The binder covers a largely hydrophobic surface of an antitoxin Xre/MbcA/ParS-like toxin-binding domain-containing protein from Gilvimarinus. Helices and neighbouring loops form this surface, with polar and charged side chains around its edge. The binder, a 94-residue minibinder, meets it mainly through helices 4 and 5. All structures and outcomes here are computed by a model, and none has been tested experimentally.

Target: MNRAAENILTRWGISPSDQRLILGVPESENAYEEKGEYIIAIDDALKRLFENPKNIDQFMTMKNYNPPFCGLRPIDLLLSGDIRDFKKAWLAINAVARGHL

Starting binder: SEEEKKEILEKIIEEAKKVRTRESLEKFVKVALDSAKSEEERERLENALKKKLENFKPEEMSPQGIIFSLHILLIIIAKVLGLPNPVKYLITLQ

The predicted pose of the binder on its target:
Amino acid sequence: MNRAAENILTRWGISPSDQRLILGVPESENAYEEKGEYIIAIDDALKRLFENPKNIDQFMTMKNYNPPFCGLRPIDLLLSGDIRDFKKAWLAINAVARGHL
Amino acid sequence: SEEEKKEILEKIIEEAKKVRTRESLEKFVKVALDSAKSEEERERLENALKKKLENFKPEEMSPQGIIFSLHILLIIIAKVLGLPNPVKYLITLQ
């Protein structure tokens, strides 16, 4: 069970119902675990990108006009539940956080 | 020299910290462009920034959005001008 990812989503202010849409159900263990690993990786990248905890915790719920977010909140990309969208979000954030575009 | 490159990057980052309006964004961009060592380098930088700047509207953006976009701009500027990777300075934008 990937409780660390659920704790992160809660800290970002994501409702329980949206958390279920993002992560799916624990009975789908491989998908649930892989999505959780992306959530943990995104949070790590945000902590590299921002020092202020408010910025770390709010980034995913504020509209972002940069690709791949294109005017949506970054969390909106994850609501699809599609692992490919998790990868897109992680790649975008991590590239900036590490200074590797 | 490497020390000169570091000083140039720090100057550009100091202007980035001030970006809140279109006016301060334009001043930041001008400082970055004026740091180019040749007209060819200046034009490459101008072209590299063009699309990103068309949609960067700081008065309409969240603080996190401004900071994220400035990180992107600084990475591009440093790459085009041959400056050090700015990543260790980006924390100071906050």

Every mutation is in the binder. Each mutant is made from and compared with the reference, the best design so far, which is initially the starting binder.

## Mutant 1

p.Val87Ile/p.Gln94Asn leaves predicted binding about the same and is not retained. Ile87, in helix 5, touches target Arg98 as valine did. At the binder's C-terminus, Gln94 hydrogen-bonds to the backbone of target Leu49 and Glu51, whereas Asn94 bonds to that of Asn52.

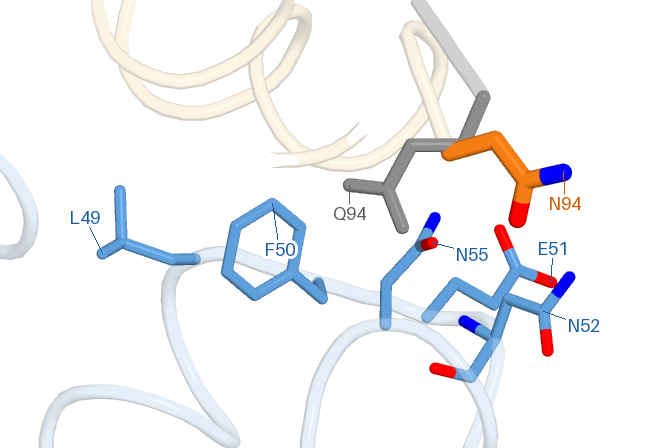
Position p.Gln94Asn near target Leu49 to Asn52 and Asn55, with the old side chain gray, the new one orange and target residues blue. These views use one predicted model apiece and draw its polar contacts as dashes; a bond that most other predictions lack is treated as absent in the text.

## Mutant 2

On its own, p.Gln94Asn is predicted to stabilize the complex, and it becomes the reference. The hydrogen bonding again moves to the backbone of target Asn52, and binder Val87 gains contact with target Gly99. The shorter amide may fit this loop better, and Ile87 apparently offset that benefit in mutant 1.

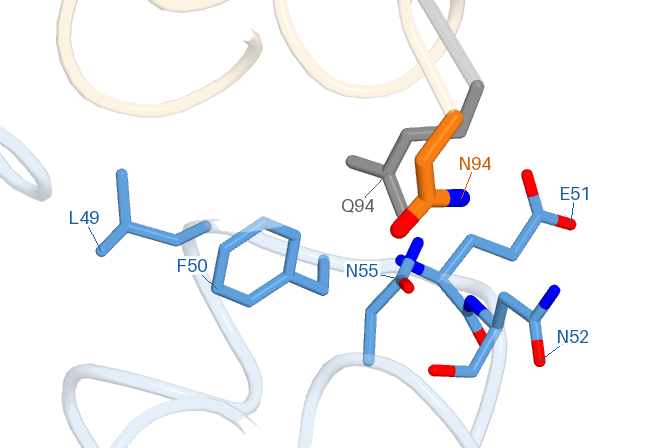
Close-up of p.Gln94Asn with target Leu49 to Asn52 and Asn55.

## Mutant 3

p.Phe68Leu scores far below the reference and is discarded. Phe68, in helix 4, lies among target Leu49, Phe59, Asn66, Ile93 and Val96. With leucine, the model cannot place the binder reliably, which suggests that the large ring anchors it in this mostly hydrophobic pocket.

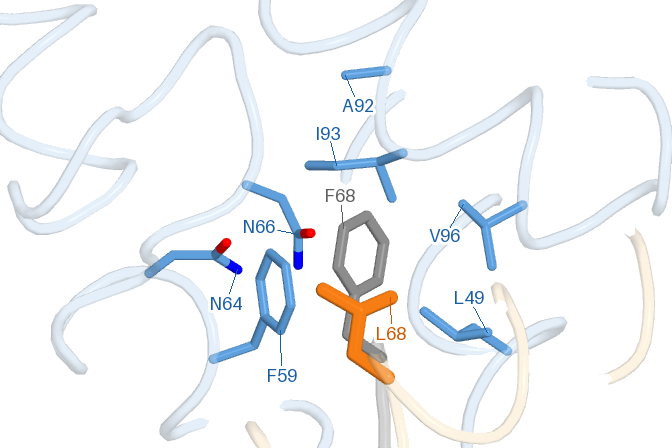
p.Phe68Leu and its target surroundings, including Leu49, Phe59, Ile93 and Val96.

## Mutant 4

p.Ile75Pro is expected to reduce affinity sharply and is dropped. Ile75 rests against target Val96, Gly99 and Leu101, while proline only grazes Leu101. Binder Asn85 and Val87 also lose hold of target Gly99. Proline has no backbone NH to donate, so it probably distorts helix 4 as well as removing hydrophobic contact.

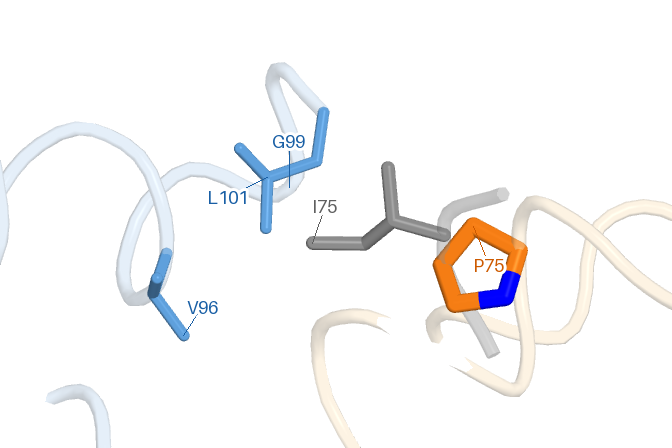
p.Ile75Pro beside target Val96, Gly99 and Leu101.

## Mutant 5

With p.His71Phe, predicted binding is weaker, so histidine stays. Both rings, projecting from helix 4, touch target Leu49 and Val96, and binder Asn94 even gains a hydrogen bond to the target Leu49 backbone. The contacts do not explain the decline.

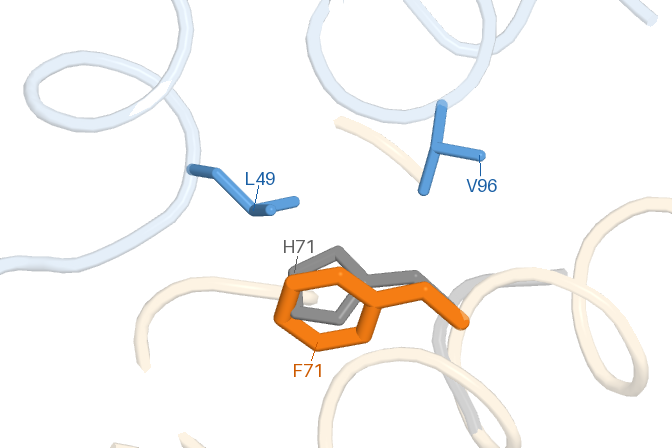
p.His71Phe with target Leu49 and Val96.

## Mutant 6

The predicted effect of p.Gln64Pro is positive, and this mutant becomes the reference. Gln64 hydrogen-bonds to target Asn55 and Gln58 and touches Phe59. Proline gives up the bonds but nestles against all of these residues and Phe50, while binder Phe68 gains contact with target Asn64. Position 64 lies at the start of helix 4, where proline is readily accommodated and may stiffen the backbone while offering a nonpolar face to the target's aromatic rings.

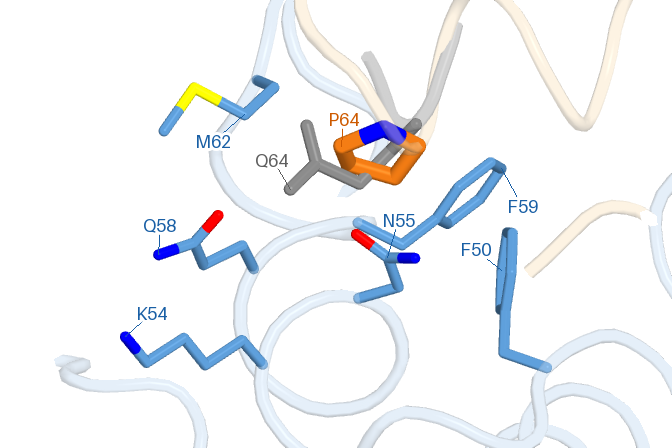
p.Gln64Pro near target Phe50, Asn55, Gln58 and Phe59.

## Mutant 7

p.Pro64Glu/p.Ile72Met is predicted to destabilize the complex greatly and is set aside. Glu64 keeps proline's partners and adds target Met62, and Met72, in helix 4, keeps target Asn66 and Val96. Binder Phe68, however, loses target Asn64 and Ile93. A charge beside aromatic rings or a more flexible residue 72 could unsettle the anchor, but the two are not separated.

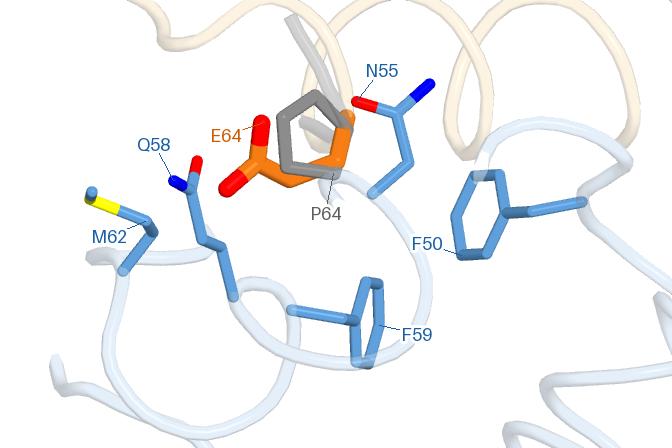
p.Pro64Glu with target Phe50, Asn55, Gln58, Phe59 and Met62.

## Mutant 8

p.Val87Asn/p.Ile91Lys, both in helix 5, is expected to enhance affinity and becomes the reference. Asn87 still touches target Arg98. Where Ile91 rested against target Glu51, lysine forms a salt bridge with it, hydrogen-bonds to the Lys47 backbone and lies along Arg48 and Phe50. Binder Leu90 now reaches target Ala97, and the Asn94 backbone pairs with that of target Glu51 and Asn52. Polar residues may suit this charged rim, though neither mutation can be credited alone.

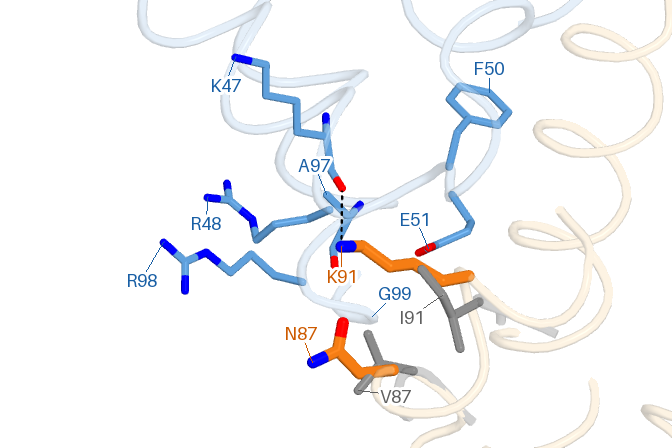
p.Val87Asn/p.Ile91Lys near target Lys47, Arg48, Glu51 and Arg98.

## Mutant 9

Predicted binding is much weaker with p.Ile67Arg, which is not kept. Arginine touches target Phe50 from helix 4, as isoleucine did, but binder Pro64 loses that ring and Asn94 loses its backbone pairing with target Glu51 and Asn52. The long, charged side chain probably disturbs the fit around this loop.

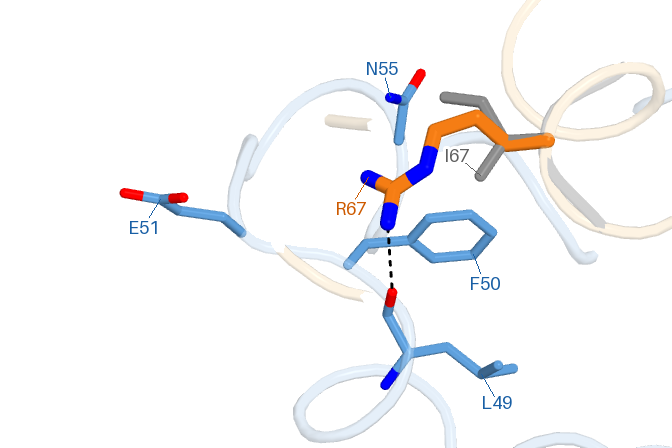
p.Ile67Arg beside target Leu49, Phe50, Glu51 and Asn55.

## Mutant 10

p.Ser62Ile/p.Asn94Gln has a strongly negative predicted effect and is discarded. Ser62, in the loop before helix 4, touches target Met62, whereas isoleucine finds no lasting partner. Gln94 bonds to the backbone of target Leu49 and Glu51, replacing asparagine's backbone pairing with Glu51 and Asn52. Either change could contribute.

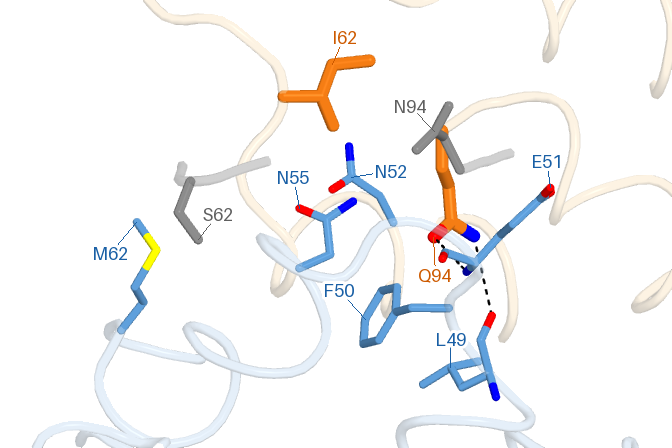
p.Ser62Ile/p.Asn94Gln with target Leu49 to Asn52, Asn55 and Met62.

## Mutant 11

p.Phe68Leu/p.Asn85Thr scores far below the reference and is dropped. Leu68 keeps target Phe59, Asn66 and Val96 but no longer reaches Leu49, Asn64 or Ile93. Thr85, in the loop before helix 5, loses asparagine's hydrogen bond to the target Gly99 backbone. Given mutant 3, the underfilled pocket is probably enough to explain the result.

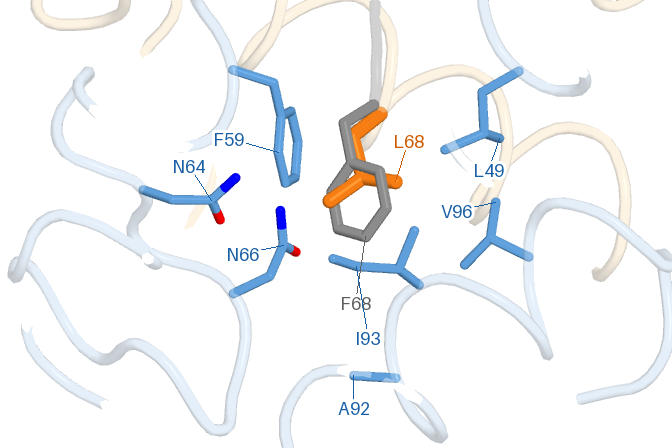
p.Phe68Leu among target Leu49, Phe59, Asn64, Asn66, Ile93 and Val96.

## Mutant 12

p.Asn94Gln alone is predicted to destabilize the complex, so asparagine stays. Glutamine hydrogen-bonds to target Asn55 and to the backbone of Leu49, Glu51 and Asn52, but the backbone-to-backbone pairing disappears. As in mutant 2, the shorter residue is favored, despite glutamine's wider reach. The decline is smaller than in mutant 10, implying that Ile62 added a cost there.

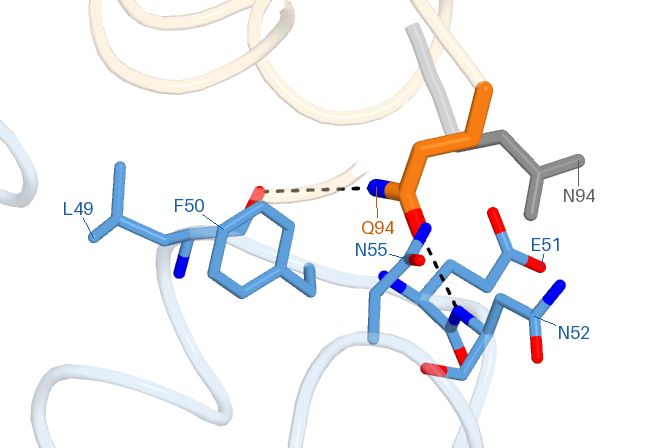
p.Asn94Gln with target Leu49 to Asn52 and Asn55.

## Mutant 13

p.Ile75Leu scores level with the reference, which is unchanged. Leucine covers the same target residues, Val96, Gly99 and Leu101, with some rearrangement of hydrogen bonds elsewhere. Unlike proline, it preserves both hydrophobic bulk and a regular helical backbone, which probably accounts for the tolerance.

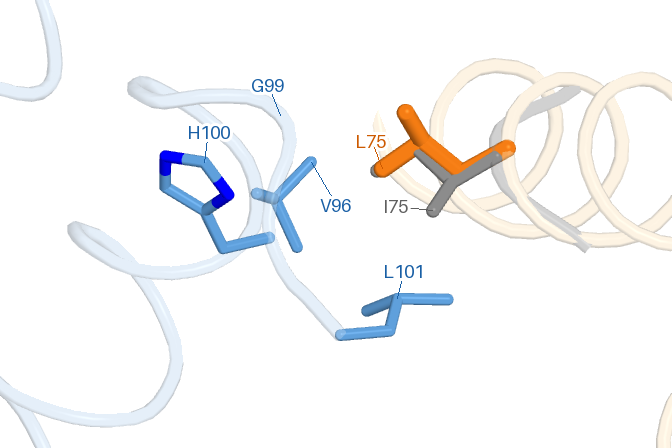
p.Ile75Leu beside target Val96, Gly99, His100 and Leu101.

## Mutant 14

The predicted effect of p.Asn85Thr alone is neutral, and it is not adopted. Threonine loses the hydrogen bond to the target Gly99 backbone and makes no persistent contact in its place. That bond appears dispensable, which supports Leu68 as the cause of the decline in mutant 11.

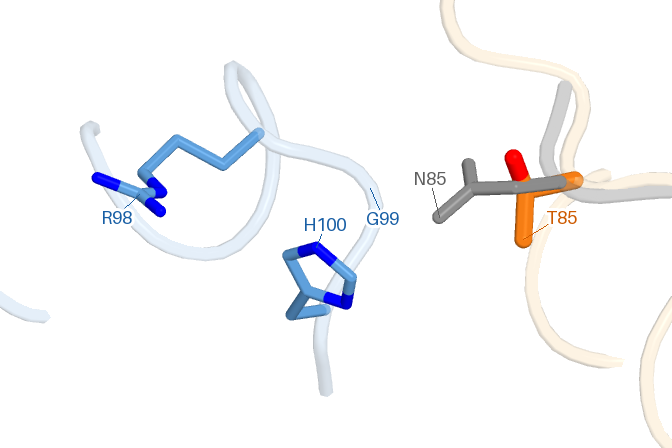
p.Asn85Thr near target Arg98, Gly99 and His100.

## Mutant 15

p.Lys91Asn is expected to leave affinity essentially unchanged, and lysine stays. Asparagine still touches target Phe50 and Glu51 but forms neither the salt bridge nor the bond to the Lys47 backbone. These interactions may add little because water competes for them at the rim.

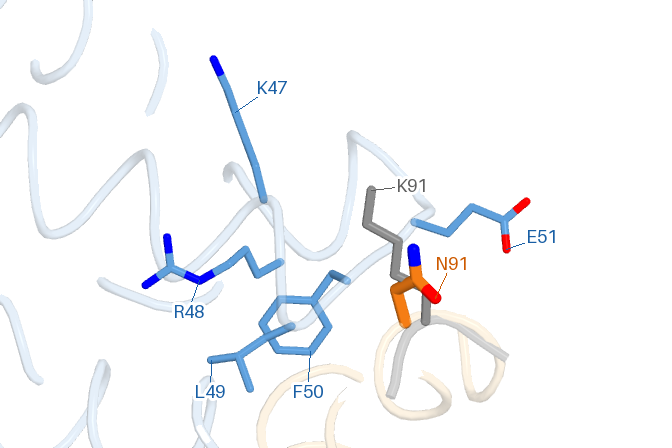
p.Lys91Asn with target Lys47 to Glu51.

## Mutant 16

With p.Ser69Gly/p.Ile72Thr, both in helix 4, predicted binding is weaker, and the pair is dropped. Gly69 loses serine's hydrogen bond to target Asn66. Ile72 sits against target Asn66 and Val96, whereas threonine only brushes Val96 and Leu101. New contacts from binder Lys57 and Glu60 to target Tyr65 evidently do not compensate. Both smaller residues could loosen the interface, but their shares are unknown.

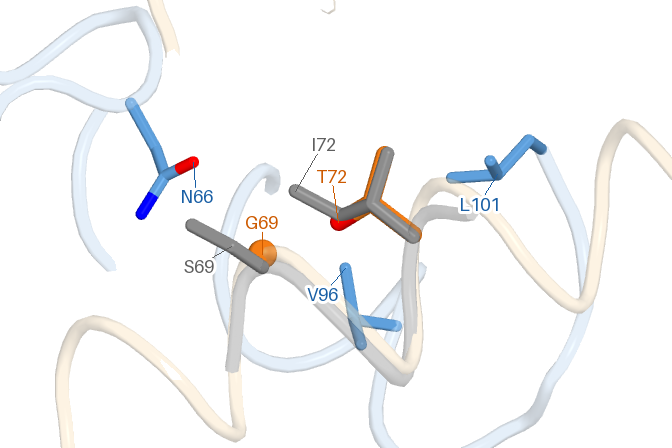
p.Ser69Gly/p.Ile72Thr near target Asn66, Val96 and Leu101.

## Mutant 17

p.Lys91His neither raises nor lowers predicted binding appreciably and is not retained. Of lysine's partners, histidine touches only target Glu51, without a salt bridge. Together with mutant 15, this suggests that the gain in mutant 8 does not depend on lysine's particular bonds.

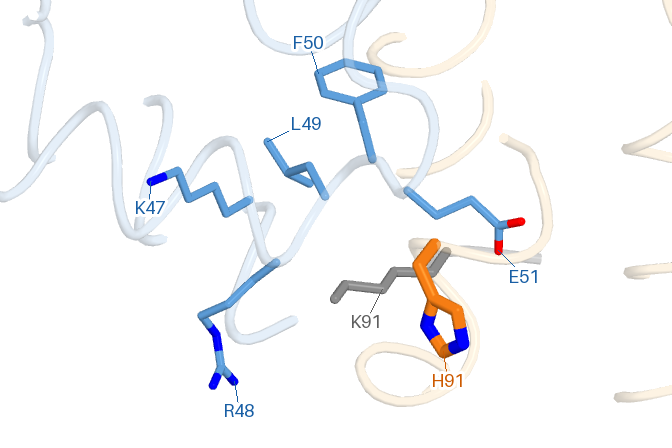
p.Lys91His with target Lys47 to Glu51.

## Mutant 18

p.Ser62Ile/p.Leu90Glu is expected to reduce affinity substantially and is discarded. Ile62 keeps contact with target Met62 this time. Glu90, in helix 5, trades leucine's contact with target Ala97 for glancing ones with Arg48, Leu49, Val96, Ala97 and Gly99, and binder Phe68 loses target Ile93. A carboxylate may fit poorly in this largely nonpolar spot, but Ile62 is also suspect from mutant 10.

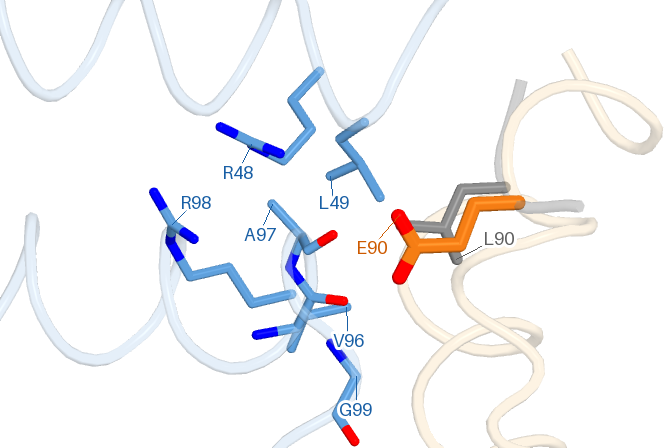
p.Leu90Glu near target Arg48, Leu49 and Val96 to Gly99.

## The final design

The best design is mutant 8, which carries p.Gln64Pro/p.Val87Asn/p.Ile91Lys/p.Gln94Asn relative to the start. It scores far above the starting binder, and its interface is predicted with confidence.

Final binder: SEEEKKEILEKIIEEAKKVRTRESLEKFVKVALDSAKSEEERERLENALKKKLENFKPEEMSPPGIIFSLHILLIIIAKVLGLPNPNKYLKTLN

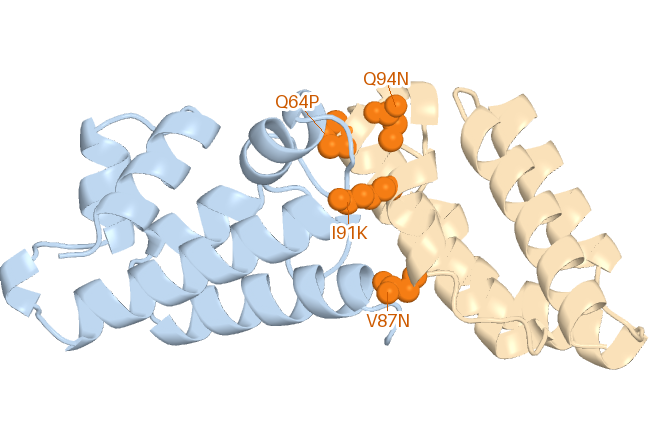
The whole final complex, with the target pale blue, the binder pale orange and side chains that differ from the start as orange spheres.

## What the target wants from a binder

The predictions favor a hydrophobic face on binder helix 4, centred on a large aromatic residue, Phe68, in the pocket lined by target Leu49, Phe59, Ile93 and Val96. Around it, they favor proline at 64, isoleucine at 67 against target Phe50, histidine over phenylalanine at 71, and isoleucine or leucine at 75. Binder Ser62, Ser69, Ile72 and Leu90 are reasonable to keep, although each was changed only alongside another mutation.

At the rim, the predictions favor asparagine over glutamine at binder position 94, next to target Glu51 and Asn52. Asn87 and Lys91 are favored as a pair, yet asparagine or histidine serves about as well at 91, as does threonine at 85.

The changes to avoid are a smaller aliphatic residue at 68, proline within the helix at 75 and arginine at 67. Glutamate at 64 or 90 and isoleucine at 62 are also doubtful, on evidence from double mutants. Overall, the predictions favor a well-filled hydrophobic core over additional hydrogen bonds from side chains at its edge.